Client: My target is ferrous iron transport protein A from Actinomycetes. The site is a patch of strands, bordered by loops and a little helix.

The target sequence is: MTHPVDLIRAVPLGTRMTVRRRIPGGFSDALGELIARSDDDCTVETRRGPVTIPLSEVSAAKQVPPPPPRRAPRRPPA

The starting antibody Fv is: VH: QVQLVQSGAEVKKPGASVKVSCKAFGYTFTINFMHWVRQAPGQGLEWVGWIAPRSGQTRYAQKFQGRVTMTRDTSISTAYMELSRLRSDDTAVYYCARMPKGPTYSDYSYWGQGTMVTVSS VL: DIQMTQSPSSVSASVGDRVTIACQASQSISSILNWYQQRPGKAPQLLIYKASSLASGVPSRFSGSGSGTDFTLTINSLQPEDFATYYCQQYNWLPFTFGGGTKLEIK

Here is the predicted structure of the unmutated complex.
């Protein structure tokens, strides 16, 4: 069984992942690219922006395939 | 066009606090981290920390932990950095900046003009 | 923390010269490295991201190379406006850290 924190520390930065954290009453999933990490936490770039997750709260993690192609490209406001 | 505009220079005594503001123009404020970087006179660049403007989550370099607080007001697209218990070696120009992250290259780098904070007795 | 060491700390060169600036990380940072240019009295500006990718609007005389621990910024055909200080910066691990800078002086 692969420990989820070990996976987060081992993958290249930029790897697309789902990271599940334990919260009161259940779980919360962050889906996106791993864009930062430290000894104590990781940061996932979700569609709603970056989310920092303490490694002590991680219950599951896995690499995921890229999302399906979209019709319109995403761009910042000019 | 994208622009980060910082508050004006500050002169403080040791033991005081300073709060620097950084107003973002020309992009969606909540899309990326706001970084704070300082530069003492004649010295190099030092990362202070970041804030994710949507959530308000922060991360600070260890040497500033306990003395720095980063906040934001998304309604006016403004980030803040407050540094407390100032000492003379906190004298520096403080920049807010948006920096590249991960494989999403839609995020460009933009820096504020800098805010000089001078700490002297 | 990952220590970033730049060399040389300063360099003097003539217009038209080729200049190289080195940056070493204390442990592998893959290719997760930026280069910045800072002109006197101005904020830093991004030149290179992800070790080798040119930022928008940066002249092609600038190039970056390297991965792992050893990185190089090269300026081909040095121009008078290239008088500045150059910094490398890693963003593979928090906290983000900068090299000490390399001051480029035009003869």
């Amino acid at each position: 069984m692969t420990h989820p924190v070990d996976l987060i520390r081992a993958v290249p930065l930029g790897t697309r992942m789902t990271v599940r954290r334990r919260i009161p009453g259940g779980f919360s999933d962050a889906l996106g690219e791993l864009i930062a990490r430290s000894d104590d936490d990781c940061t996932v770039e979700t569609r709603r922006g970056p989310v920092t997750i303490p490694l002590s709260e991680v219950s599951a993690a896995k690499q995921v395939p890229p999302p399906p192609p979209r019709r319109a490209p995403r761009r910042p406001p000019a | 066009q994208v622009q980060l505009v910082q508050s004006g220079a500050e002169v403080k005594k040791p033991g005081a606090s300073v709060k620097v503001s950084c107003k973002a123009f020309g992009y969606t404020f909540t899309i990326n981290f706001m970084h704070w970087v300082r530069q003492a006179p004649g010295q190099g660049l030092e990362w202070v920390g970041w804030i994710a403007p949507r959530s308000g989550q922060t991360r600070y370099a260890q040497k500033f932990q306990g003395r720095v607080t980063m906040t934001r007001d998304t309604s006016i697209s403004t980030a803040y950095m407050e540094l407390s218990r100032l000492r003379s070696d906190d004298t520096a120009v403080y920049y807010c900046a948006r920096m590249p992250k991960g494989p999403t290259y839609s995020d460009y780098s933009y820096w504020g003009q800098g805010t000089m904070v001078t700490v002297s007795s | 923390d990952i220590q970033m060491t730049q060399s040389p700390s300063s360099v003097s060169a003539s217009v038209g010269d080729r200049v190289t600036i080195a940056c070493q990380a204390s442990q592998s940072i893959s290719s997760i490295l930026n280069w910045y240019q800072q002109r006197p009295g101005k904020a830093p500006q991004l030149l290179i991201y992800k070790a080798s990718s040119l930022a928008s609007g940066v002249p092609s005389r600038f190039s970056g190379s390297g991965s792992g621990t050893d990185f190089t910024l090269t300026i081909n055909s040095l121009q008078p406006e290239d008088f500045a200080t150059y910094y490398c910066q890693q963003y593979n691990w928090l906290p983000f850290t900068f090299g000490g800078g390399t001051k480029l002086e035009i003869k």

Consultant: The structures are models, so every effect on binding is predicted rather than measured. H: and L: mark the binder's heavy and light chains, each numbered sequentially, and target residues have no prefix. Each variant is built on and compared with the working design, the best so far.

Client: What does H:K101R do?

Consultant: It is inferior by the score. H:Lys101, in CDR-H3, lies against Glu45 and forms a salt bridge with it. Arginine keeps the charge but yields no reliable pose, suggesting that positive charge alone is not enough here.

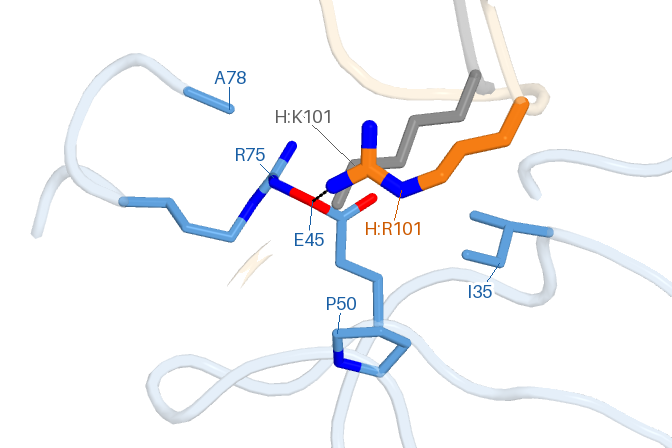
H:K101R near Ile35, Glu45 and Pro50, with the old side chain gray, the new one orange and target residues blue. The close-ups each come from a single predicted structure, whose polar contacts are dashed; some don't hold up in repeat predictions, and the text doesn't count them.

Client: And H:K101H together with L:L94Q?

Consultant: That pair is also inferior. Histidine, mostly neutral, is unlikely to keep the salt bridge. Glutamine puts a polar side chain in CDR-L3, where the backbone of L:Leu94 hydrogen-bonds to that of Arg37. The binding geometry is uncertain, and neither mutation can be blamed alone.

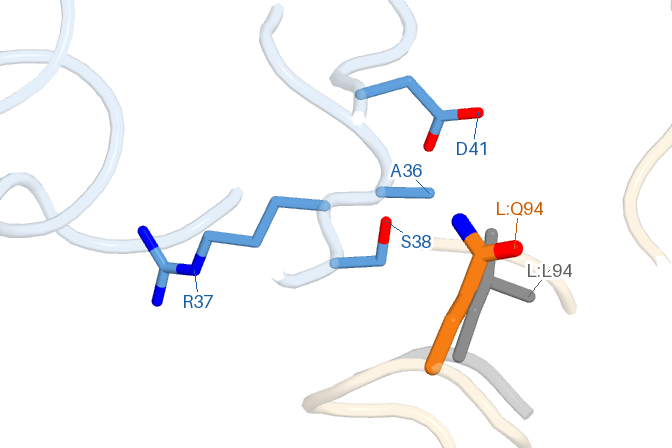
L:L94Q beside Ala36, Arg37, Ser38 and Asp41.

Client: How does L:W93S fare?

Consultant: By the score, it is far inferior. L:Trp93 spreads its rings across Arg9, Arg37 and Ser38. Serine is probably too small to cover that surface, and the variant cannot be placed with confidence.

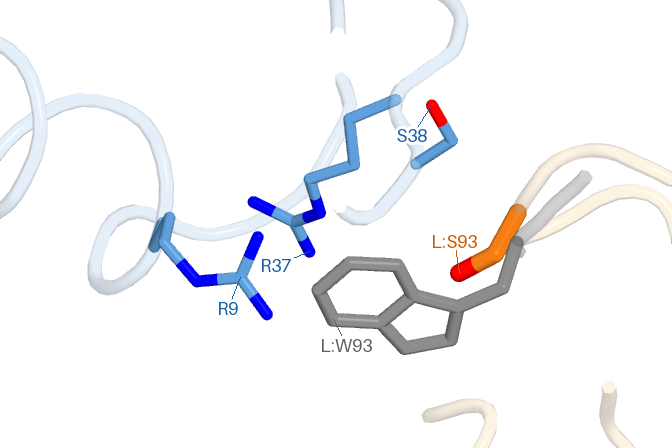
L:W93S laid onto the earlier pose, with Arg9, Arg37 and Ser38.

Client: What about L:W93F?

Consultant: Far inferior too. Phenylalanine is aromatic, but lacks tryptophan's second ring and its NH. Without a dependable pose, I can only infer that this patch needs more than aromatic character.

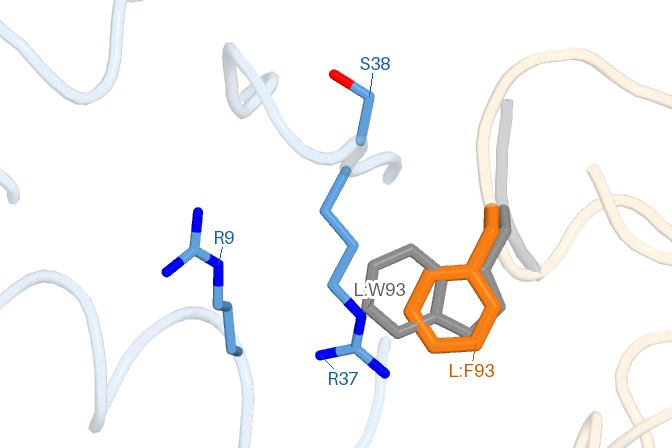
L:W93F near Arg9, Arg37 and Ser38.

Client: What comes of H:G102A with L:I32V?

Consultant: The score is about level, so neither is kept. H:Gly102 only grazes Ile35, whereas alanine, with its added methyl, rests on Leu13. In CDR-L1, valine brushes Leu13 just as L:Ile32 does. The pose shifts, L:Asn92 gains a backbone hydrogen bond to Arg37, and H:Gln57 stops packing against Thr52. These gains and losses may cancel.

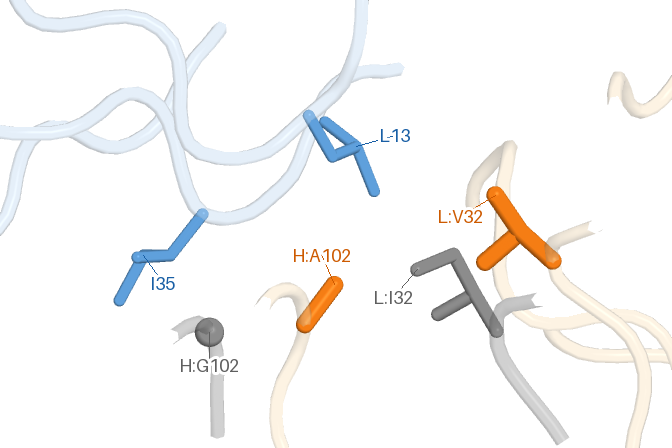
H:G102A and L:I32V with Leu13 and Ile35.

Client: And L:L94P?

Consultant: This variant is inferior by a wide margin. Proline has no backbone NH and restricts loop shape, so it could disrupt the main-chain hydrogen bond between L:Leu94 and Arg37. There is no trustworthy pose to confirm that.

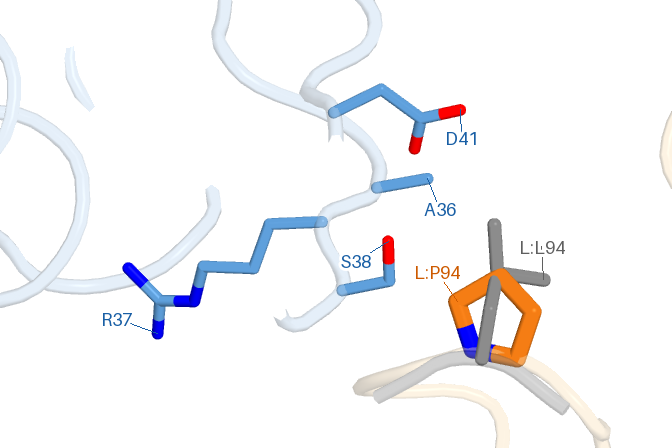
L:L94P overlaid on the earlier pose, near Ala36, Arg37 and Ser38.

Client: How about L:W93Y?

Consultant: It scores as far inferior, with no settled placement. Tyrosine offers both a ring and a hydrogen-bond donor, yet like serine and phenylalanine it cannot stand in for tryptophan. The indole's size and shape seem to be what suits Arg9, Arg37 and Ser38.

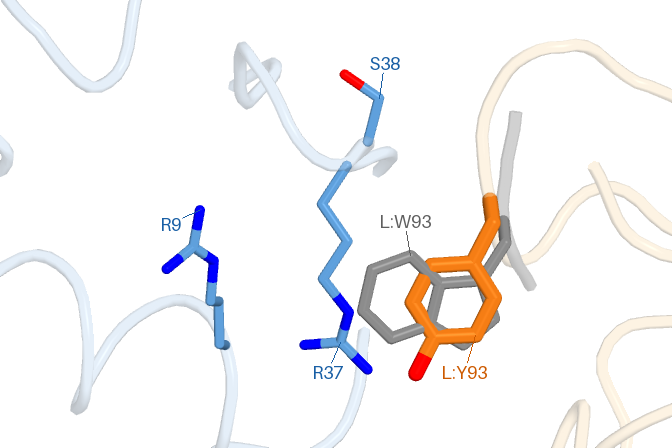
L:W93Y beside Arg9, Arg37 and Ser38.

Client: What happens with H:S106R and L:L94V?

Consultant: They roughly tie with the working design, which remains the starting one. Neither serine nor arginine at H:106 touches the target steadily. L:Val94 keeps the backbone bond and adds packing against Arg37 and Ser38, but H:Phe33 loses Ile35 and L:Trp93 loses Arg9. It looks like an even trade, and shows how a main-chain bond can survive a side-chain swap.

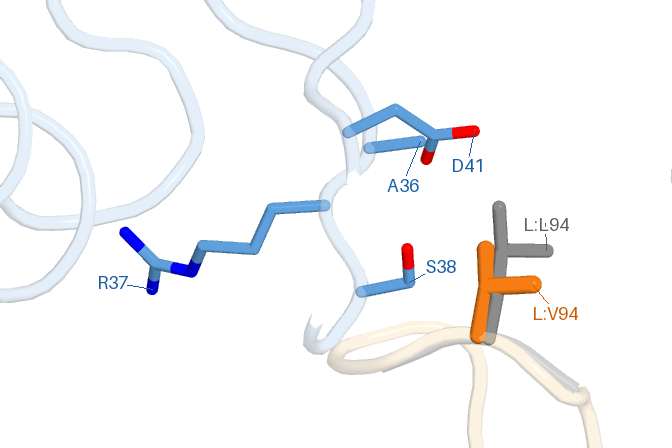
L:L94V with Ala36, Arg37, Ser38 and Asp41.

Client: What does H:F33A do?

Consultant: The result is inferior by the score. H:Phe33, in CDR-H1, covers Ile35, Thr43 and Pro50, a largely nonpolar strand surface. Alanine presumably leaves it bare, though the variant's pose is too uncertain to tell.

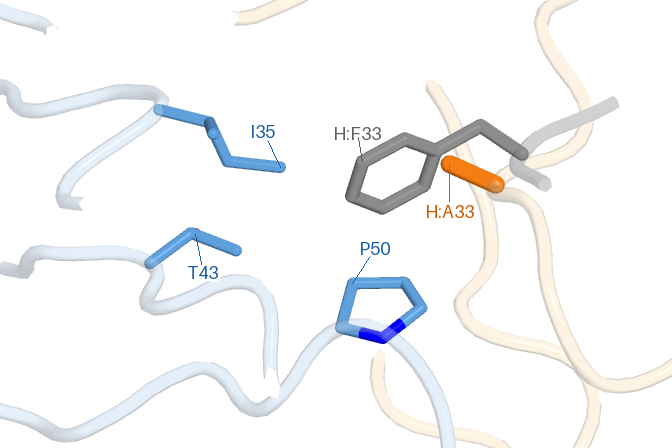
H:F33A near Ile35, Thr43 and Pro50.

Client: And H:K101I?

Consultant: It is superior by the score and becomes the working design. Lysine's salt bridge to Glu45 disappears, and isoleucine nestles against Ile35 instead, while H:Tyr105 gains a hydrogen bond to Glu45. A branched, nonpolar side chain apparently fits here better than lysine or arginine. Charged groups pay to shed water, so a salt bridge can be worth less than it looks.

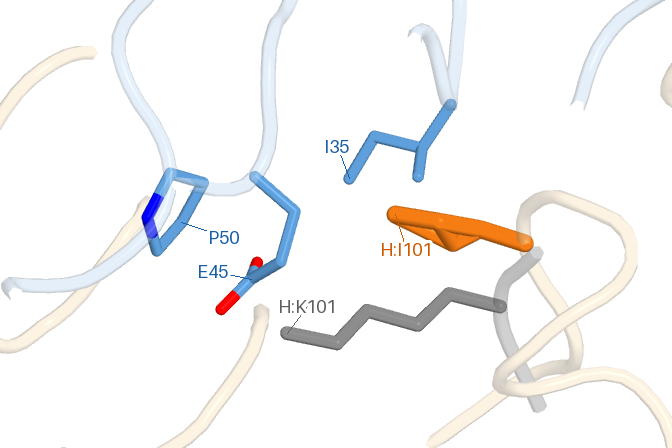
H:K101I with Ile35, Glu45 and Pro50.

Client: From there, what about H:T104H?

Consultant: That one is inferior. In the working design, H:Thr104 hydrogen-bonds to Glu33, whereas histidine only skims Gly14 and Glu33. The bulkier ring probably cannot put a donor where threonine's hydroxyl sits.

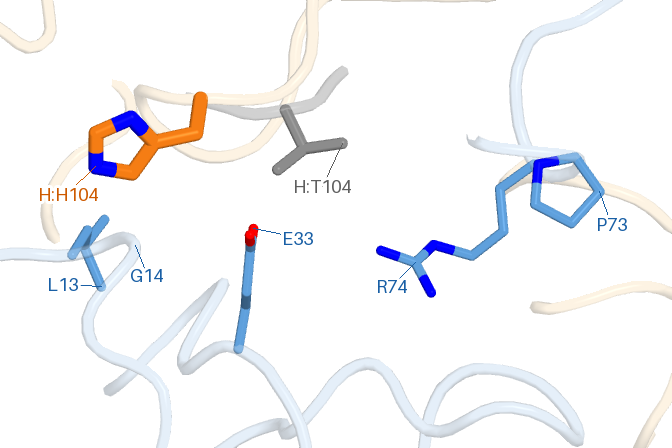
H:T104H near Leu13, Gly14 and Glu33.

Client: How do H:F33Y and H:R54D fare together?

Consultant: The score marks them as far inferior. Tyrosine adds a hydroxyl to the ring that meets the nonpolar Ile35 and Pro50. Aspartate shortens the side chain and reverses the charge where H:Arg54 leans on Arg48. Either could hurt, and no reliable pose helps separate them.

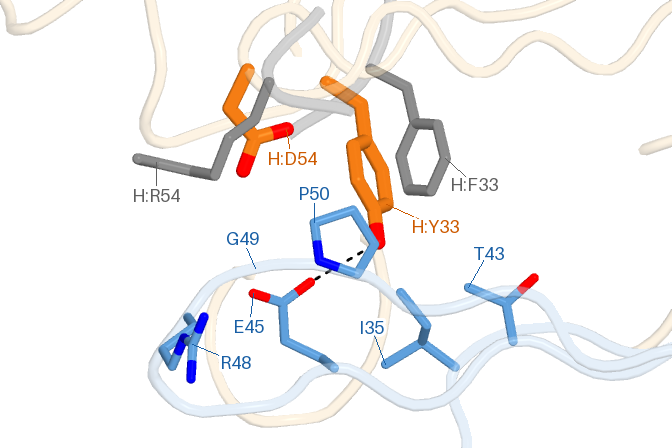
H:F33Y and H:R54D with Ile35, Thr43, Arg48 and Pro50.

Client: What does L:W93S do on this working design?

Consultant: Again it is far inferior, with its placement unresolved. The working design still has L:Trp93 over Arg9, Arg37 and Ser38, and H:Ile101 evidently does not make up for removing it.

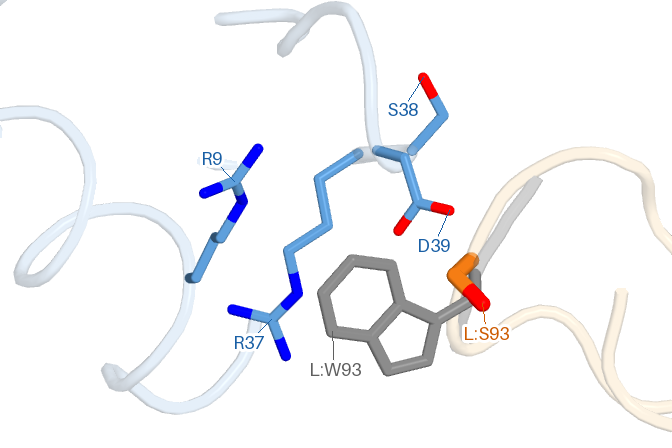
L:W93S superimposed on the earlier pose, beside Arg9, Arg37, Ser38 and Asp39.

Client: And H:F33R with H:G102D?

Consultant: This pair is far inferior by the score. H:Phe33 sits on Ile35 and Pro50, and H:Gly102 lightly touches Leu13 and Ile35, so both mutations bring charge into greasy surroundings. That is a plausible cost, but the geometry is doubtful and the two effects cannot be separated.

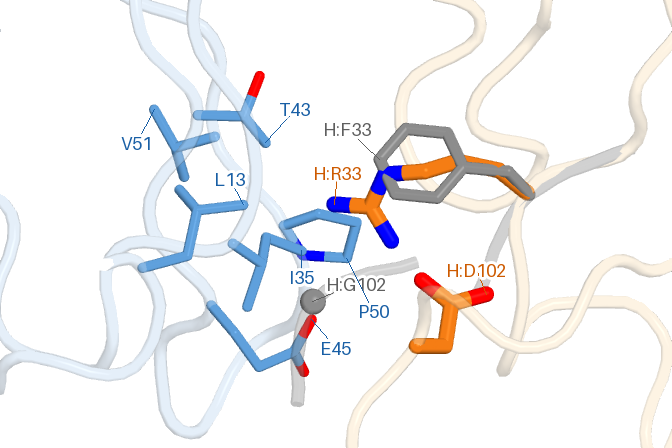
H:F33R and H:G102D laid onto the earlier pose, near Leu13, Ile35 and Pro50.

Client: What about L:Y91F?

Consultant: It comes out far inferior, with no convincing pose. L:Tyr91 makes only glancing contact with Leu13, so the contacts do not explain why losing its hydroxyl matters so much.

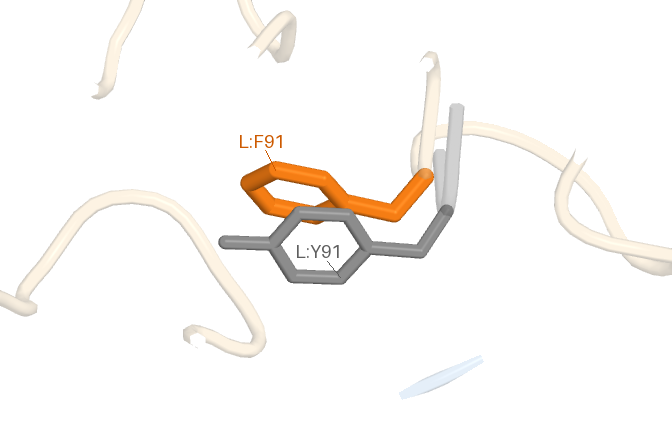
L:Y91F, with no target residue close enough to draw.

Client: And L:Y91L?

Consultant: Likewise far inferior by the score, and not reliably placed. Leucine lacks both ring and hydroxyl. Since phenylalanine also fares badly, the whole tyrosine may help support the binding loops, but that is conjecture.

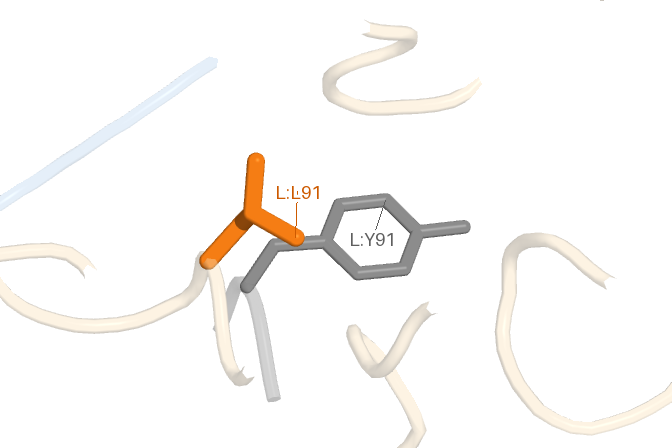
L:Y91L, without any target residue in drawing range.

Client: How does H:A52I fare?

Consultant: By the score it is superior, and it is carried forward alongside H:Ile101. In CDR-H2, H:Ala52 hardly reaches Pro50, while isoleucine packs against it. The larger hydrocarbon likely fills spare room beside the proline ring.

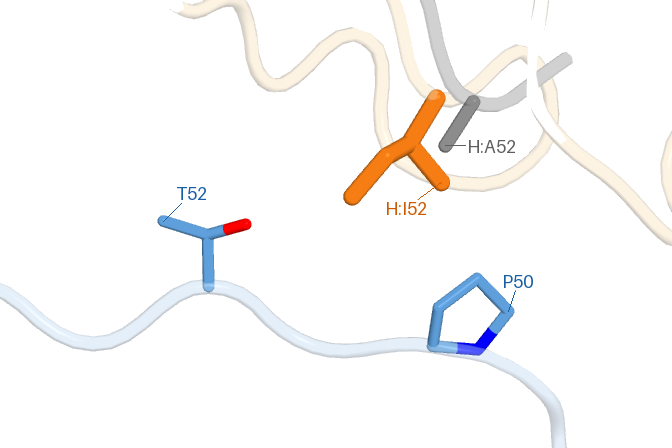
H:A52I beside Pro50 and Thr52.

Client: What comes of H:I31D with H:I52Y?

Consultant: The pair is superior by the score, and both are kept. H:Tyr52 takes over isoleucine's contact with Pro50, and aromatic rings often stack well on proline. Neither residue at H:31 has a steady target contact. Meanwhile H:Phe33 loses Thr43, and H:Gln57 loses both its packing against Thr52 and its hydrogen bond to that residue's backbone. The contacts alone do not explain the gain, and neither mutation can take sole credit.

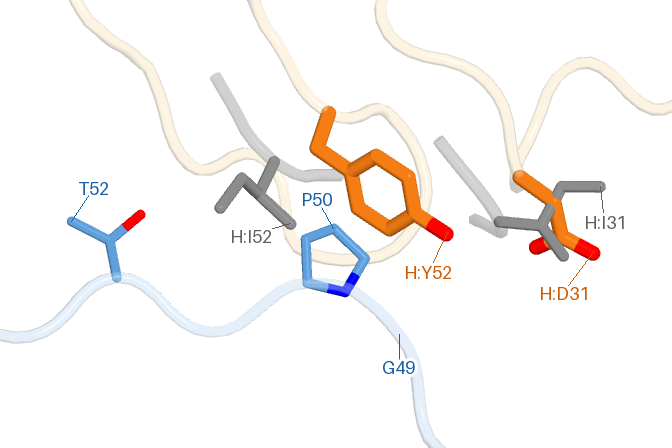
H:I52Y and H:I31D with Gly49, Pro50 and Thr52.

Client: Which design is best overall?

Consultant: That one, carrying H:I31D, H:A52Y and H:K101I with an unchanged light chain. It is far superior to the start by the score, and its predicted interface is moderately confident.

Its sequence is: VH: QVQLVQSGAEVKKPGASVKVSCKAFGYTFTDNFMHWVRQAPGQGLEWVGWIYPRSGQTRYAQKFQGRVTMTRDTSISTAYMELSRLRSDDTAVYYCARMPIGPTYSDYSYWGQGTMVTVSS VL: DIQMTQSPSSVSASVGDRVTIACQASQSISSILNWYQQRPGKAPQLLIYKASSLASGVPSRFSGSGSGTDFTLTINSLQPEDFATYYCQQYNWLPFTFGGGTKLEIK

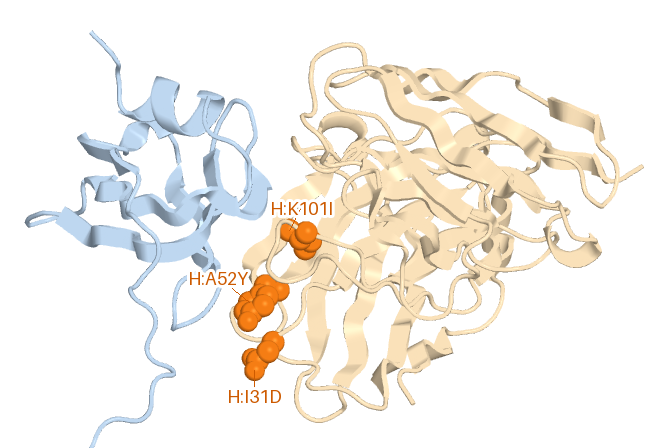
The whole final complex, with the target pale blue, the binder pale orange and side chains that differ from the start as orange spheres.

Client: So what does this target want from a binder?

Consultant: The predictions favor nonpolar cover over its strands: phenylalanine at H:33 on Ile35 and Pro50, isoleucine at H:101 on Ile35, and a large hydrophobic or aromatic side chain at H:52 on Pro50. They also favor tryptophan at L:93 across Arg9, Arg37 and Ser38, and a residue such as leucine or valine at L:94 that preserves the backbone bond to Arg37. H:Trp50 on Ala36 and H:Arg59, bonding to Ser38 and Asp41, are also part of the modeled interface, though no variant tests them.

They argue against shrinking H:Phe33 or L:Trp93, and against positive charge at H:101, histidine at H:104 and proline at L:94. With less certainty, they disfavor added charge beside Leu13, Ile35 and Pro50. They also favor leaving L:Tyr91 alone, however little of the target it touches.